Minibinder substitutions against a Moraxella lacunata transferrin-binding protein B domain

The starting design, an 86-residue minibinder, had no well-defined position on its target, the transferrin-binding protein B C-lobe/N-lobe beta-barrel domain-containing protein of Moraxella lacunata. All structures and changes in binding described here were predicted, not measured.

Target sequence: MVSYDGSSLYVHDNNIKVGAGSKFSVNFDQKTLTGTVAGVDLPNELIKLSATIKGNTFSGTQQNDKINIRTEGAFYGKNASELSGVFASDDGAVKGAYGARKQ

Starting design: LSSEIEVFGVPARGGAVDLYLFRLDENGRLKPVARIAIEEVEGELVVDVEYAEGVDPDEEPLRRVVERVRRLPREAKEAVLRRYRR

The predicted pose of the binder on its target:
């Protein structure tokens, strides 16, 4: 398990807002990524993300209460030192982006 | 309407900024395409680009967006750094 910690942005009423942060746990052996994005305007204020890794990119869908949140992203830098991605609900009401560094 | 590149900025070490670029595909999904790092090195603002795996650097609109960032005047690059500085 490798931890990443970073920041986030989200879209609210067509305006970009800064989120409180993002945290990710990555298992390169199992090819899985899970994470959370905080400070997004949702009832829970915490978006849960899940993805499968293929090459240096990852994608997946995670149910957050009554909505599904898709995420897509990639690793960058030497030894996957950074990651970045986007997330969105199917109806477009929840969407944003994140960037994080390996801890 | 048009092909879109979405941009997300993150502060990086040394007062630098990483811009993460995503392309909207035909299914309406954002796919990662590149990272553009902007940093000051010895008084000059340097732009460094790393592409995601499998991405063609010459594919439009990505090529044009990257070149536009590389060609930004100093004042505009500094504005990007200020926008994303924490």
């Amino acid at each position: 398990m490798v931890s990443y910690d970073g920041s986030s942005l989200y879209v609210h009423d067509n305006n970009i807002k800064v989120g409180a942060g993002s945290k990710f746990s990555v298992n390169f052996d199992q090819k899985t990524l899970t994470g959370t994005v905080a400070g997004v305007d949702l009832p829970n204020e915490l978006i849960k993300l899940s993805a499968t890794i293929k090459g240096n990119t990852f994608s997946g869908t995670q149910q957050n209460d009554k909505i599904n949140i898709r995420t897509e992203g990639a690793f960058y830098g030497k030894n996957a030192s950074e990651l970045s991605g986007v997330f969105a609900s199917d109806d477009g009401a929840v969407k944003g982006a994140y960037g994080a560094r390996k801890q | 309407l048009s092909s879109e590149i979405e941009v997300f900025g993150v502060p990086a070490r040394g007062g630098a900024v990483d811009l993460y670029l995503f392309r909207l595909d035909e299914n309406g999904r954002l796919k990662p395409v590149a990272r553009i790092a902007i940093e000051e090195v010895e008084g000059e603002l340097v732009v460094d680009v790393e592409y995601a795996e499998g991405v063609d650097p010459d594919e439009e609109p990505l090529r044009r967006v990257v070149e536009r960032v590389r060609r930004l005047p100093r004042e505009a690059k500094e504005a990007v750094l200020r926008r994303y500085r924490r």

Substituted residues always belong to the binder. Each candidate was built on the running best and compared with it.

1. The first candidate put phenylalanine in place of Tyr84, in the second helix, which had no reliable contacts. For this binder, removing the hydroxyl was predicted to hinder binding, and it was dropped. The pose stayed uncertain, so contacts offered no explanation.

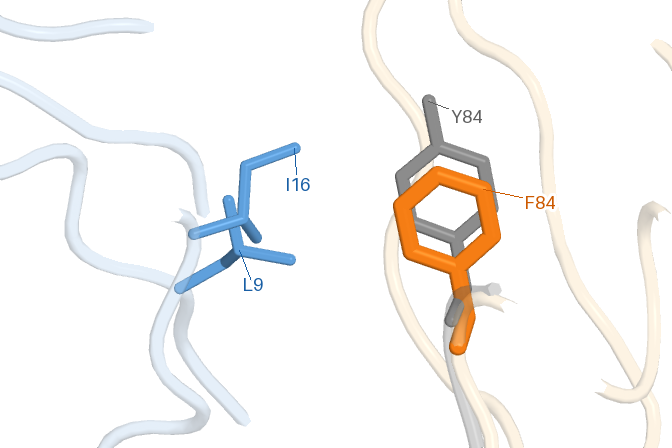
Phenylalanine (orange) in place of Tyr84 (gray) near target Leu9 and Ile16 (blue), with the old binder laid onto the new pose. Dashes in these pictures mark polar contacts in a single prediction; only those that persist from model to model count as bonds in the text.

2. Methionine went in place of Leu30 and glutamine in place of Glu50, on the third and fourth strands, neither with a known partner. For this pair, predicted binding was lower, and both were discarded. No clear pose emerged, and their effects could not be separated.

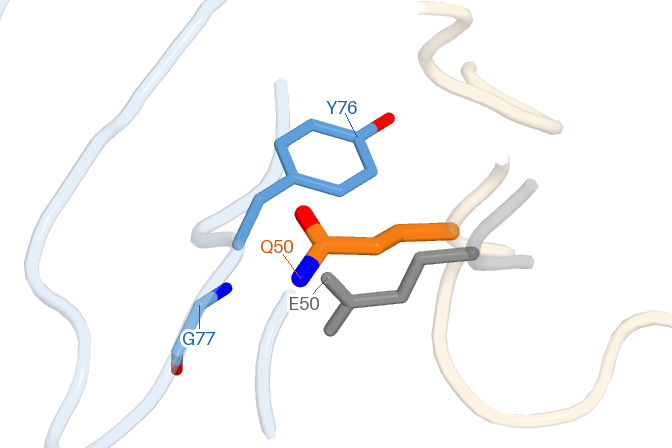
Glutamine in place of Glu50, with target Tyr76 and Gly77.

3. Arginine went in place of Phe8, a first-strand residue with no established contacts. The substitution seemed to hurt modelled binding and was not kept. Without a settled pose, the cost of trading a ring for a charge could not be traced.

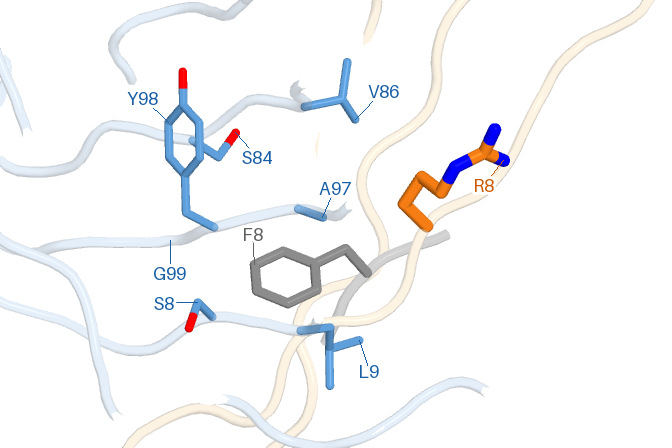
Arginine in place of Phe8, with target Leu9, Val86 and Tyr98.

4. Glutamate went in place of Val10, on the same strand and also without a defined partner. Predicted binding deteriorated versus the running best, so valine stayed. The binder's placement remained too uncertain to show why.

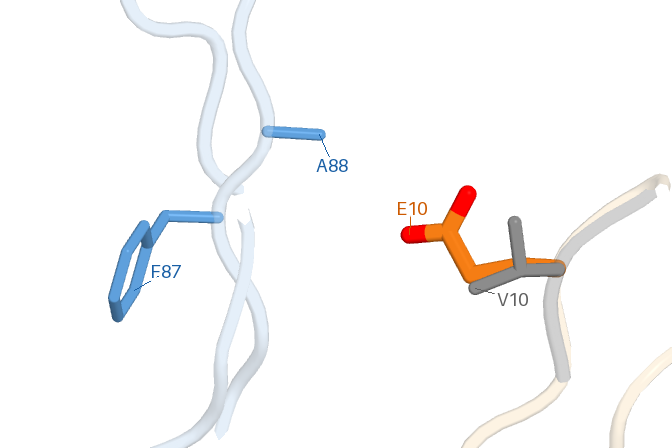
Glutamate in place of Val10 near target Phe87 and Ala88, with the old binder laid onto the new pose.

5. Leucine went in place of Tyr20, on the second strand, where no contacts could be assigned. The substitution was predicted to help binding, and this became the running best. The binder now had a defined pose, with Leu20 against target Ser84 and Gly85. Those small residues probably offer a flat patch that leucine covers neatly, whereas tyrosine may have held the surfaces apart.

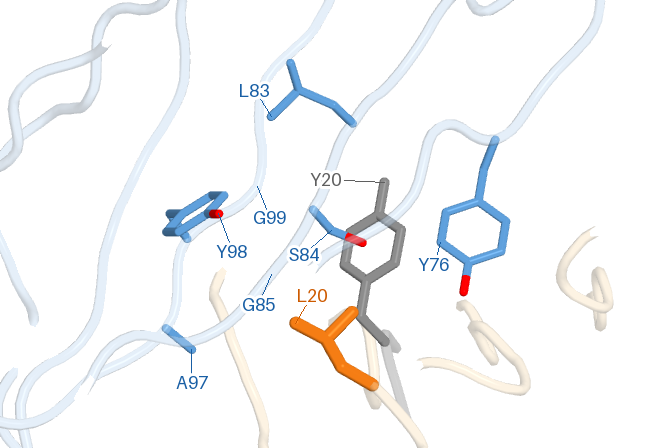
Leucine in place of Tyr20, with target Ser84 and Gly85.

6. Proline went in place of Gly9, which grazed target Leu9 and Ala97, and leucine in place of loop residue Ala52, which grazed target Tyr76. Predicted binding was higher, and both were carried forward. Pro9 remained a light contact, while Leu52 rested against target Ala74 and Tyr76. Binder Pro11 and Arg86 reached target Ser7, although binder Glu53 lost its packing and hydrogen bond with target Asn56. Added hydrophobic contact and a stiffer first strand were both plausible causes.

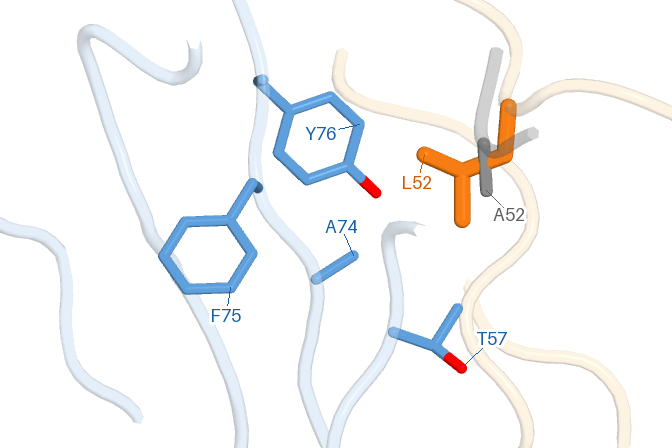
Leucine in place of Ala52, with target Ala74 and Tyr76.

7. Methionine went in place of Val10, which lay against target Ala97 and Tyr98, and aspartate in place of Ala34, whose backbone hydrogen-bonded to target Tyr76. The pair seemed to hurt modelled binding badly and was dropped. Met10 additionally reached target Ser7, Leu9 and Gly99, but Asp34 lost the hydrogen bond, and binder Leu20, Phe22 and Pro32 each lost a contact. Extra bulk at one position or charge at the other may have shifted the binder.

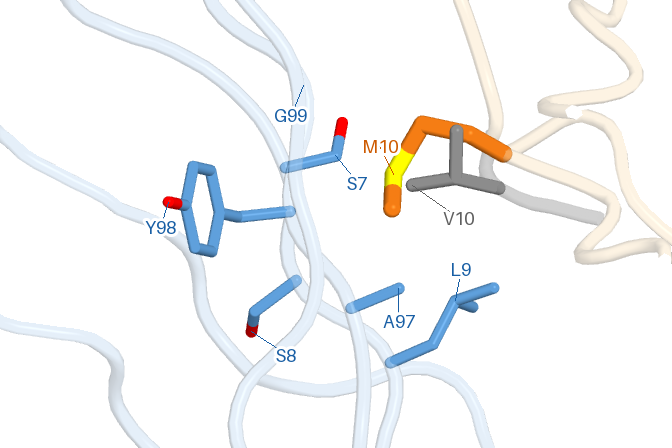
Methionine in place of Val10, with target Ser7, Leu9, Ala97, Tyr98 and Gly99.

8. Lysine went in place of Arg86, the C-terminal residue, which touched target Ser7. Predicted binding held steady, and arginine stayed. Lys86 only brushed target Ala20, while binder Tyr84 gained target Ile16 and binder Val10 lost target Ala97. These small shifts may have cancelled out.

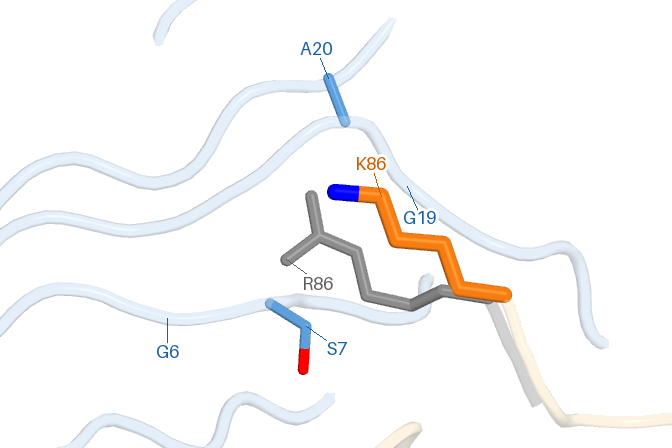
Lysine in place of Arg86, with target Ser7 and Ala20.

9. This candidate put leucine in place of both Phe8 and Pro11, and threonine in place of Lys31. Phe8 had rested on target Val86, Pro11 had contacted target Ser7 through packing and a backbone hydrogen bond, and Lys31 had formed a salt bridge with target Glu72. Together the substitutions were predicted to hinder binding severely, and none was kept. The defined pose disappeared, perhaps because several anchors were disturbed at once.

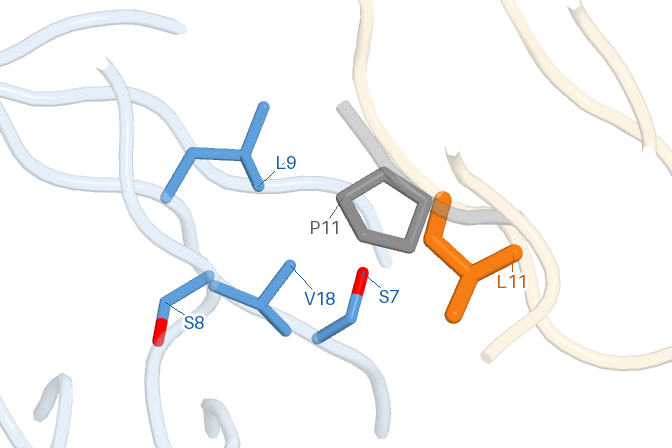
Leucine in place of Pro11, with target Ser7, Ser8, Leu9 and Val18.

10. Tyrosine went back in place of Leu20, which covered target Ser84 and Gly85. For this reversal, predicted binding was far lower, so leucine stayed. The binder again lacked a reliable pose, supporting the inference that this patch accommodates leucine much better than a large, polar-tipped ring.

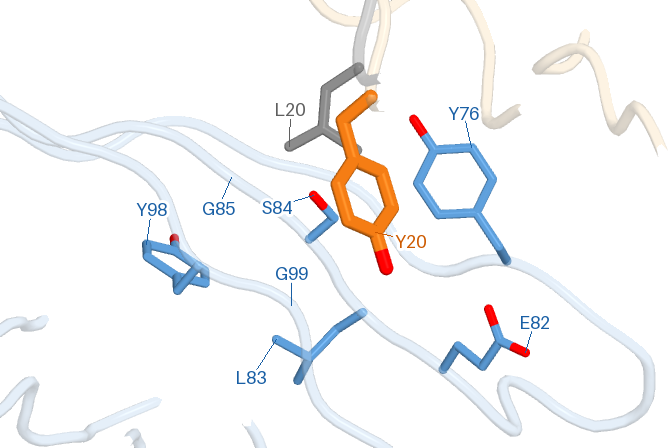
Tyrosine in place of Leu20, with target Ser84 and Gly85.

11. Glutamine went in place of Arg86, the neighbor of target Ser7. It seemed to help modelled binding and entered the running best. Gln86 only skimmed target Ser7, Val18, Gly19 and Ala20, but binder Pro11 gained contact with target Leu9 and Val18. Since lysine had brought no gain, a shorter, uncharged side chain may have let the first strand settle closer.

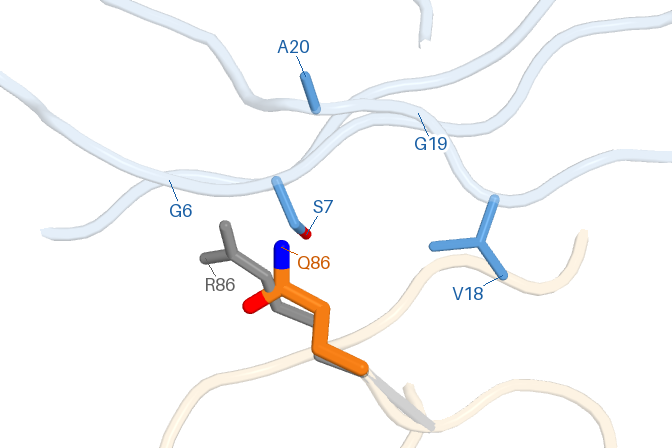
Glutamine in place of Arg86, with target Ser7, Val18, Gly19 and Ala20.

12. Asparagine went in place of both Pro11, which lay against target Ser7, Leu9 and Val18, and Asp18, which sat near the like-charged target Glu82. Predicted binding deteriorated sharply versus the running best, and both were discarded. Asn18 hydrogen-bonded to Glu82, but Asn11 kept only the backbone bond to Ser7, and binder Ala34 lost its bond to target Tyr76. Losing proline's packing may have outweighed relief of the repulsion, though neither substitution was tried alone.

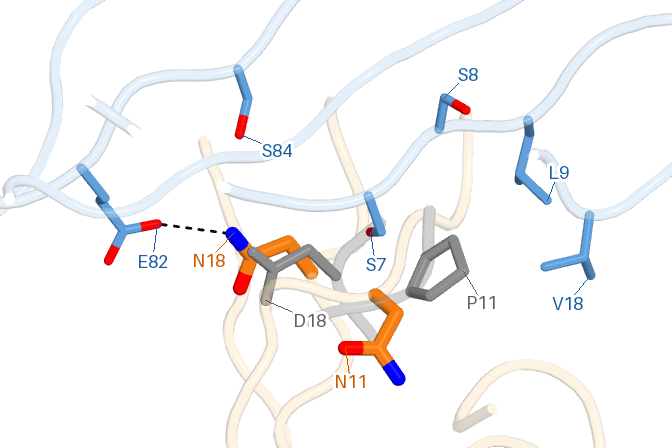
Asparagines in place of Pro11 and Asp18, with target Ser7, Leu9, Val18 and Glu82.

13. Proline went in place of Glu53, a loop residue in faint contact with target Asn56. For this binder, the substitution was predicted to help binding, and it was retained. Pro53 nestled against Asn56, and its ring may also have steadied the loop carrying binder Leu52.

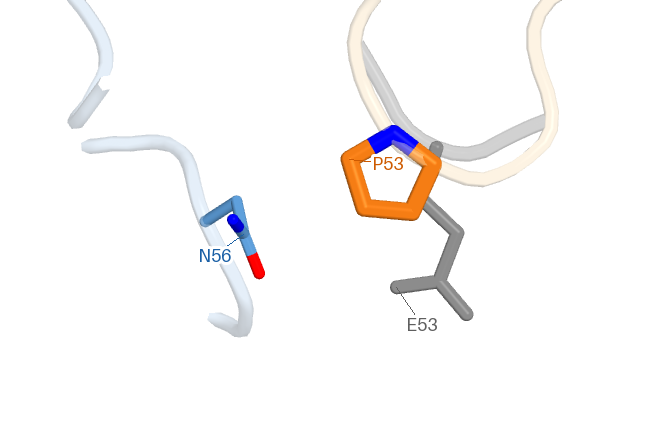
Proline in place of Glu53, with target Asn56.

14. Asparagine went in place of Arg35 and aspartate in place of Glu50. Both old residues had lain against target Tyr76; Arg35 also formed a salt bridge with target Glu82, and Glu50 a hydrogen bond to the backbone of target Gly77. Predicted binding was much lower, and the pair was dropped. The pose became uncertain, plausibly because the shorter side chains could not reach those partners and the positive charge was gone.

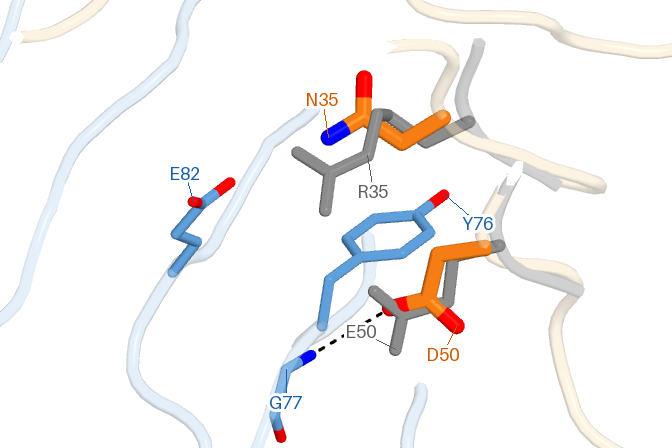
Asparagine in place of Arg35 and aspartate in place of Glu50, with target Tyr76, Gly77 and Glu82.

15. This candidate put alanine in place of Val10, glutamate in place of Arg13 and arginine in place of Ala37. Val10 had contacted target Ala97 and Tyr98, Arg13 had lain against the like-charged target Arg101, and Ala37 had no stable partner. The combination seemed to help modelled binding, and all three were kept. Glu13 formed a salt bridge with Arg101 and Arg37 one with target Glu82, while Ala10 touched its partners only lightly. Binder Pro11 gained target Ser8, and binder Phe22 lost target Gly85. Better charge matching was the likely reason, although no substitution was isolated.

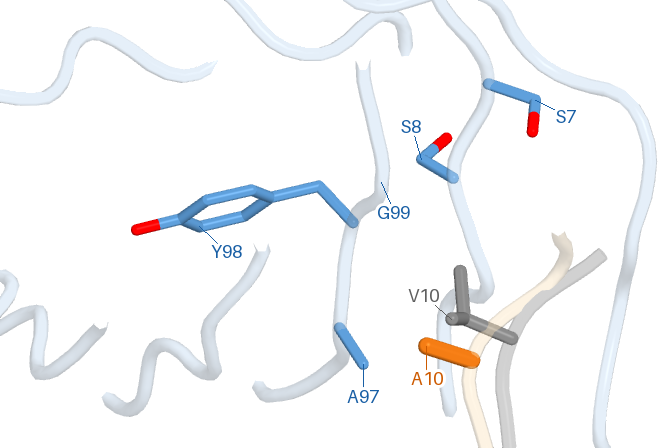
Alanine in place of Val10, with target Ala97 and Tyr98.

16. Threonine went in place of Ser3, a loop residue without lasting target contact. Predicted binding held steady versus the running best, and serine stayed. Thr3 found no partner either, so the added methyl group presumably had nothing to act on.

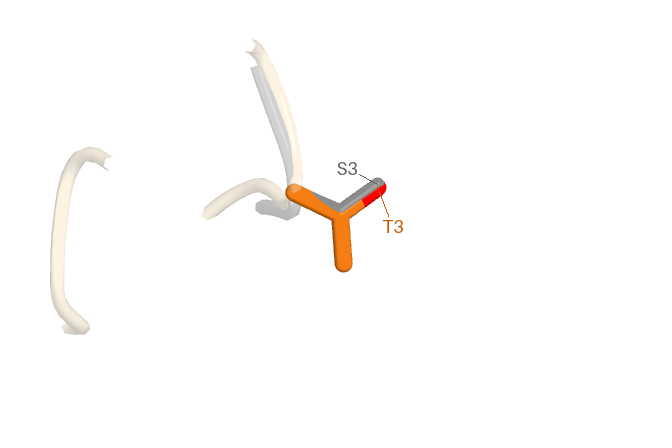
Threonine in place of Ser3, with no target residue close enough to draw.

17. Arginine went in place of Glu39, a third-strand residue with no consistent partner. The substitution was predicted to be binding-neutral and was not adopted. Arg39 likewise made no stable contact, probably lying too far from the target for the charge reversal to matter.

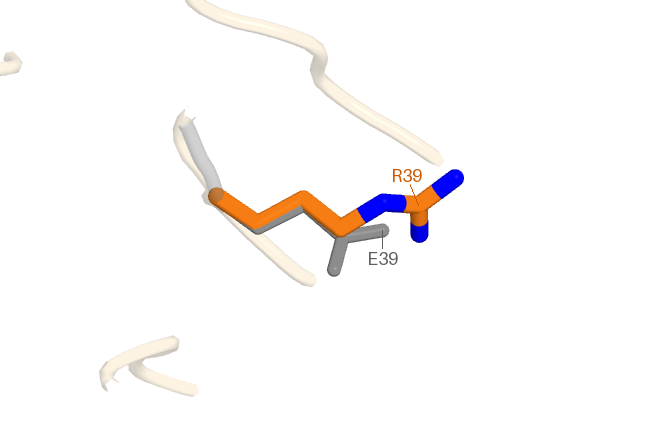
Arginine in place of Glu39, with no target residue close enough to draw.

The overall best was candidate 15, which carried Pro9, Ala10, Glu13, Leu20, Arg37, Leu52, Pro53 and Gln86. Its interface was confidently modelled, and its predicted binding was far better than that of the start.

Final design: LSSEIEVFPAPAEGGAVDLLLFRLDENGRLKPVARIRIEEVEGELVVDVEYLPGVDPDEEPLRRVVERVRRLPREAKEAVLRRYRQ

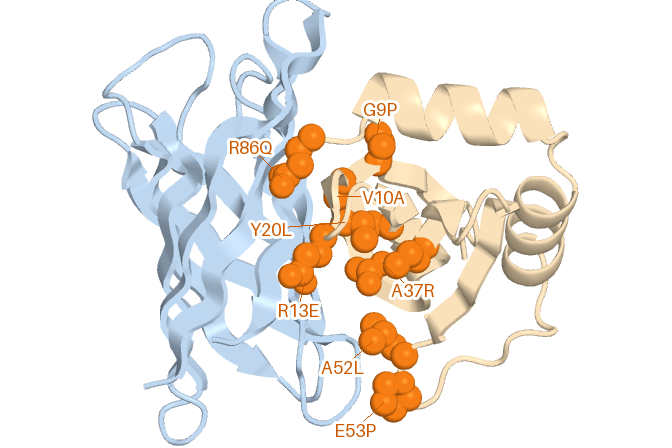
The whole final complex, with the target pale blue, the binder pale orange and side chains that differ from the start as orange spheres.

The predictions favored a binder that covered the target's strands with nonpolar side chains. The clearest preference was for leucine at binder position 20, over target Ser84 and Gly85. Binder Phe8 and Phe22 met target Val86, Pro11 met target Ser7 to Leu9 and Val18, and Pro32 met target Thr57, Gly73 and Ala74. Target Tyr76 was a hub, served by the binder's Leu52, the long side chains of Arg35 and Glu50, and the backbone of Ala34. Single substitutions also favored proline at binder position 53, against target Asn56, and neutral glutamine at 86.

Around this core, the favored design paired opposite charges: binder Glu13 with target Arg101, binder Arg35 and Arg37 with target Glu82, and binder Arg29 with target Glu72. Like charges remained between binder Asp18 and target Glu82, and between binder Arg29 and target Arg70.

The predictions argued most directly against tyrosine at binder position 20. With evidence only from combined substitutions, they also discouraged replacing Pro11, shortening Arg35 and Glu50, or adding bulk at 10 alongside charge at 34. Substitutions at positions 3 and 39, outside the interface, brought no predicted gain.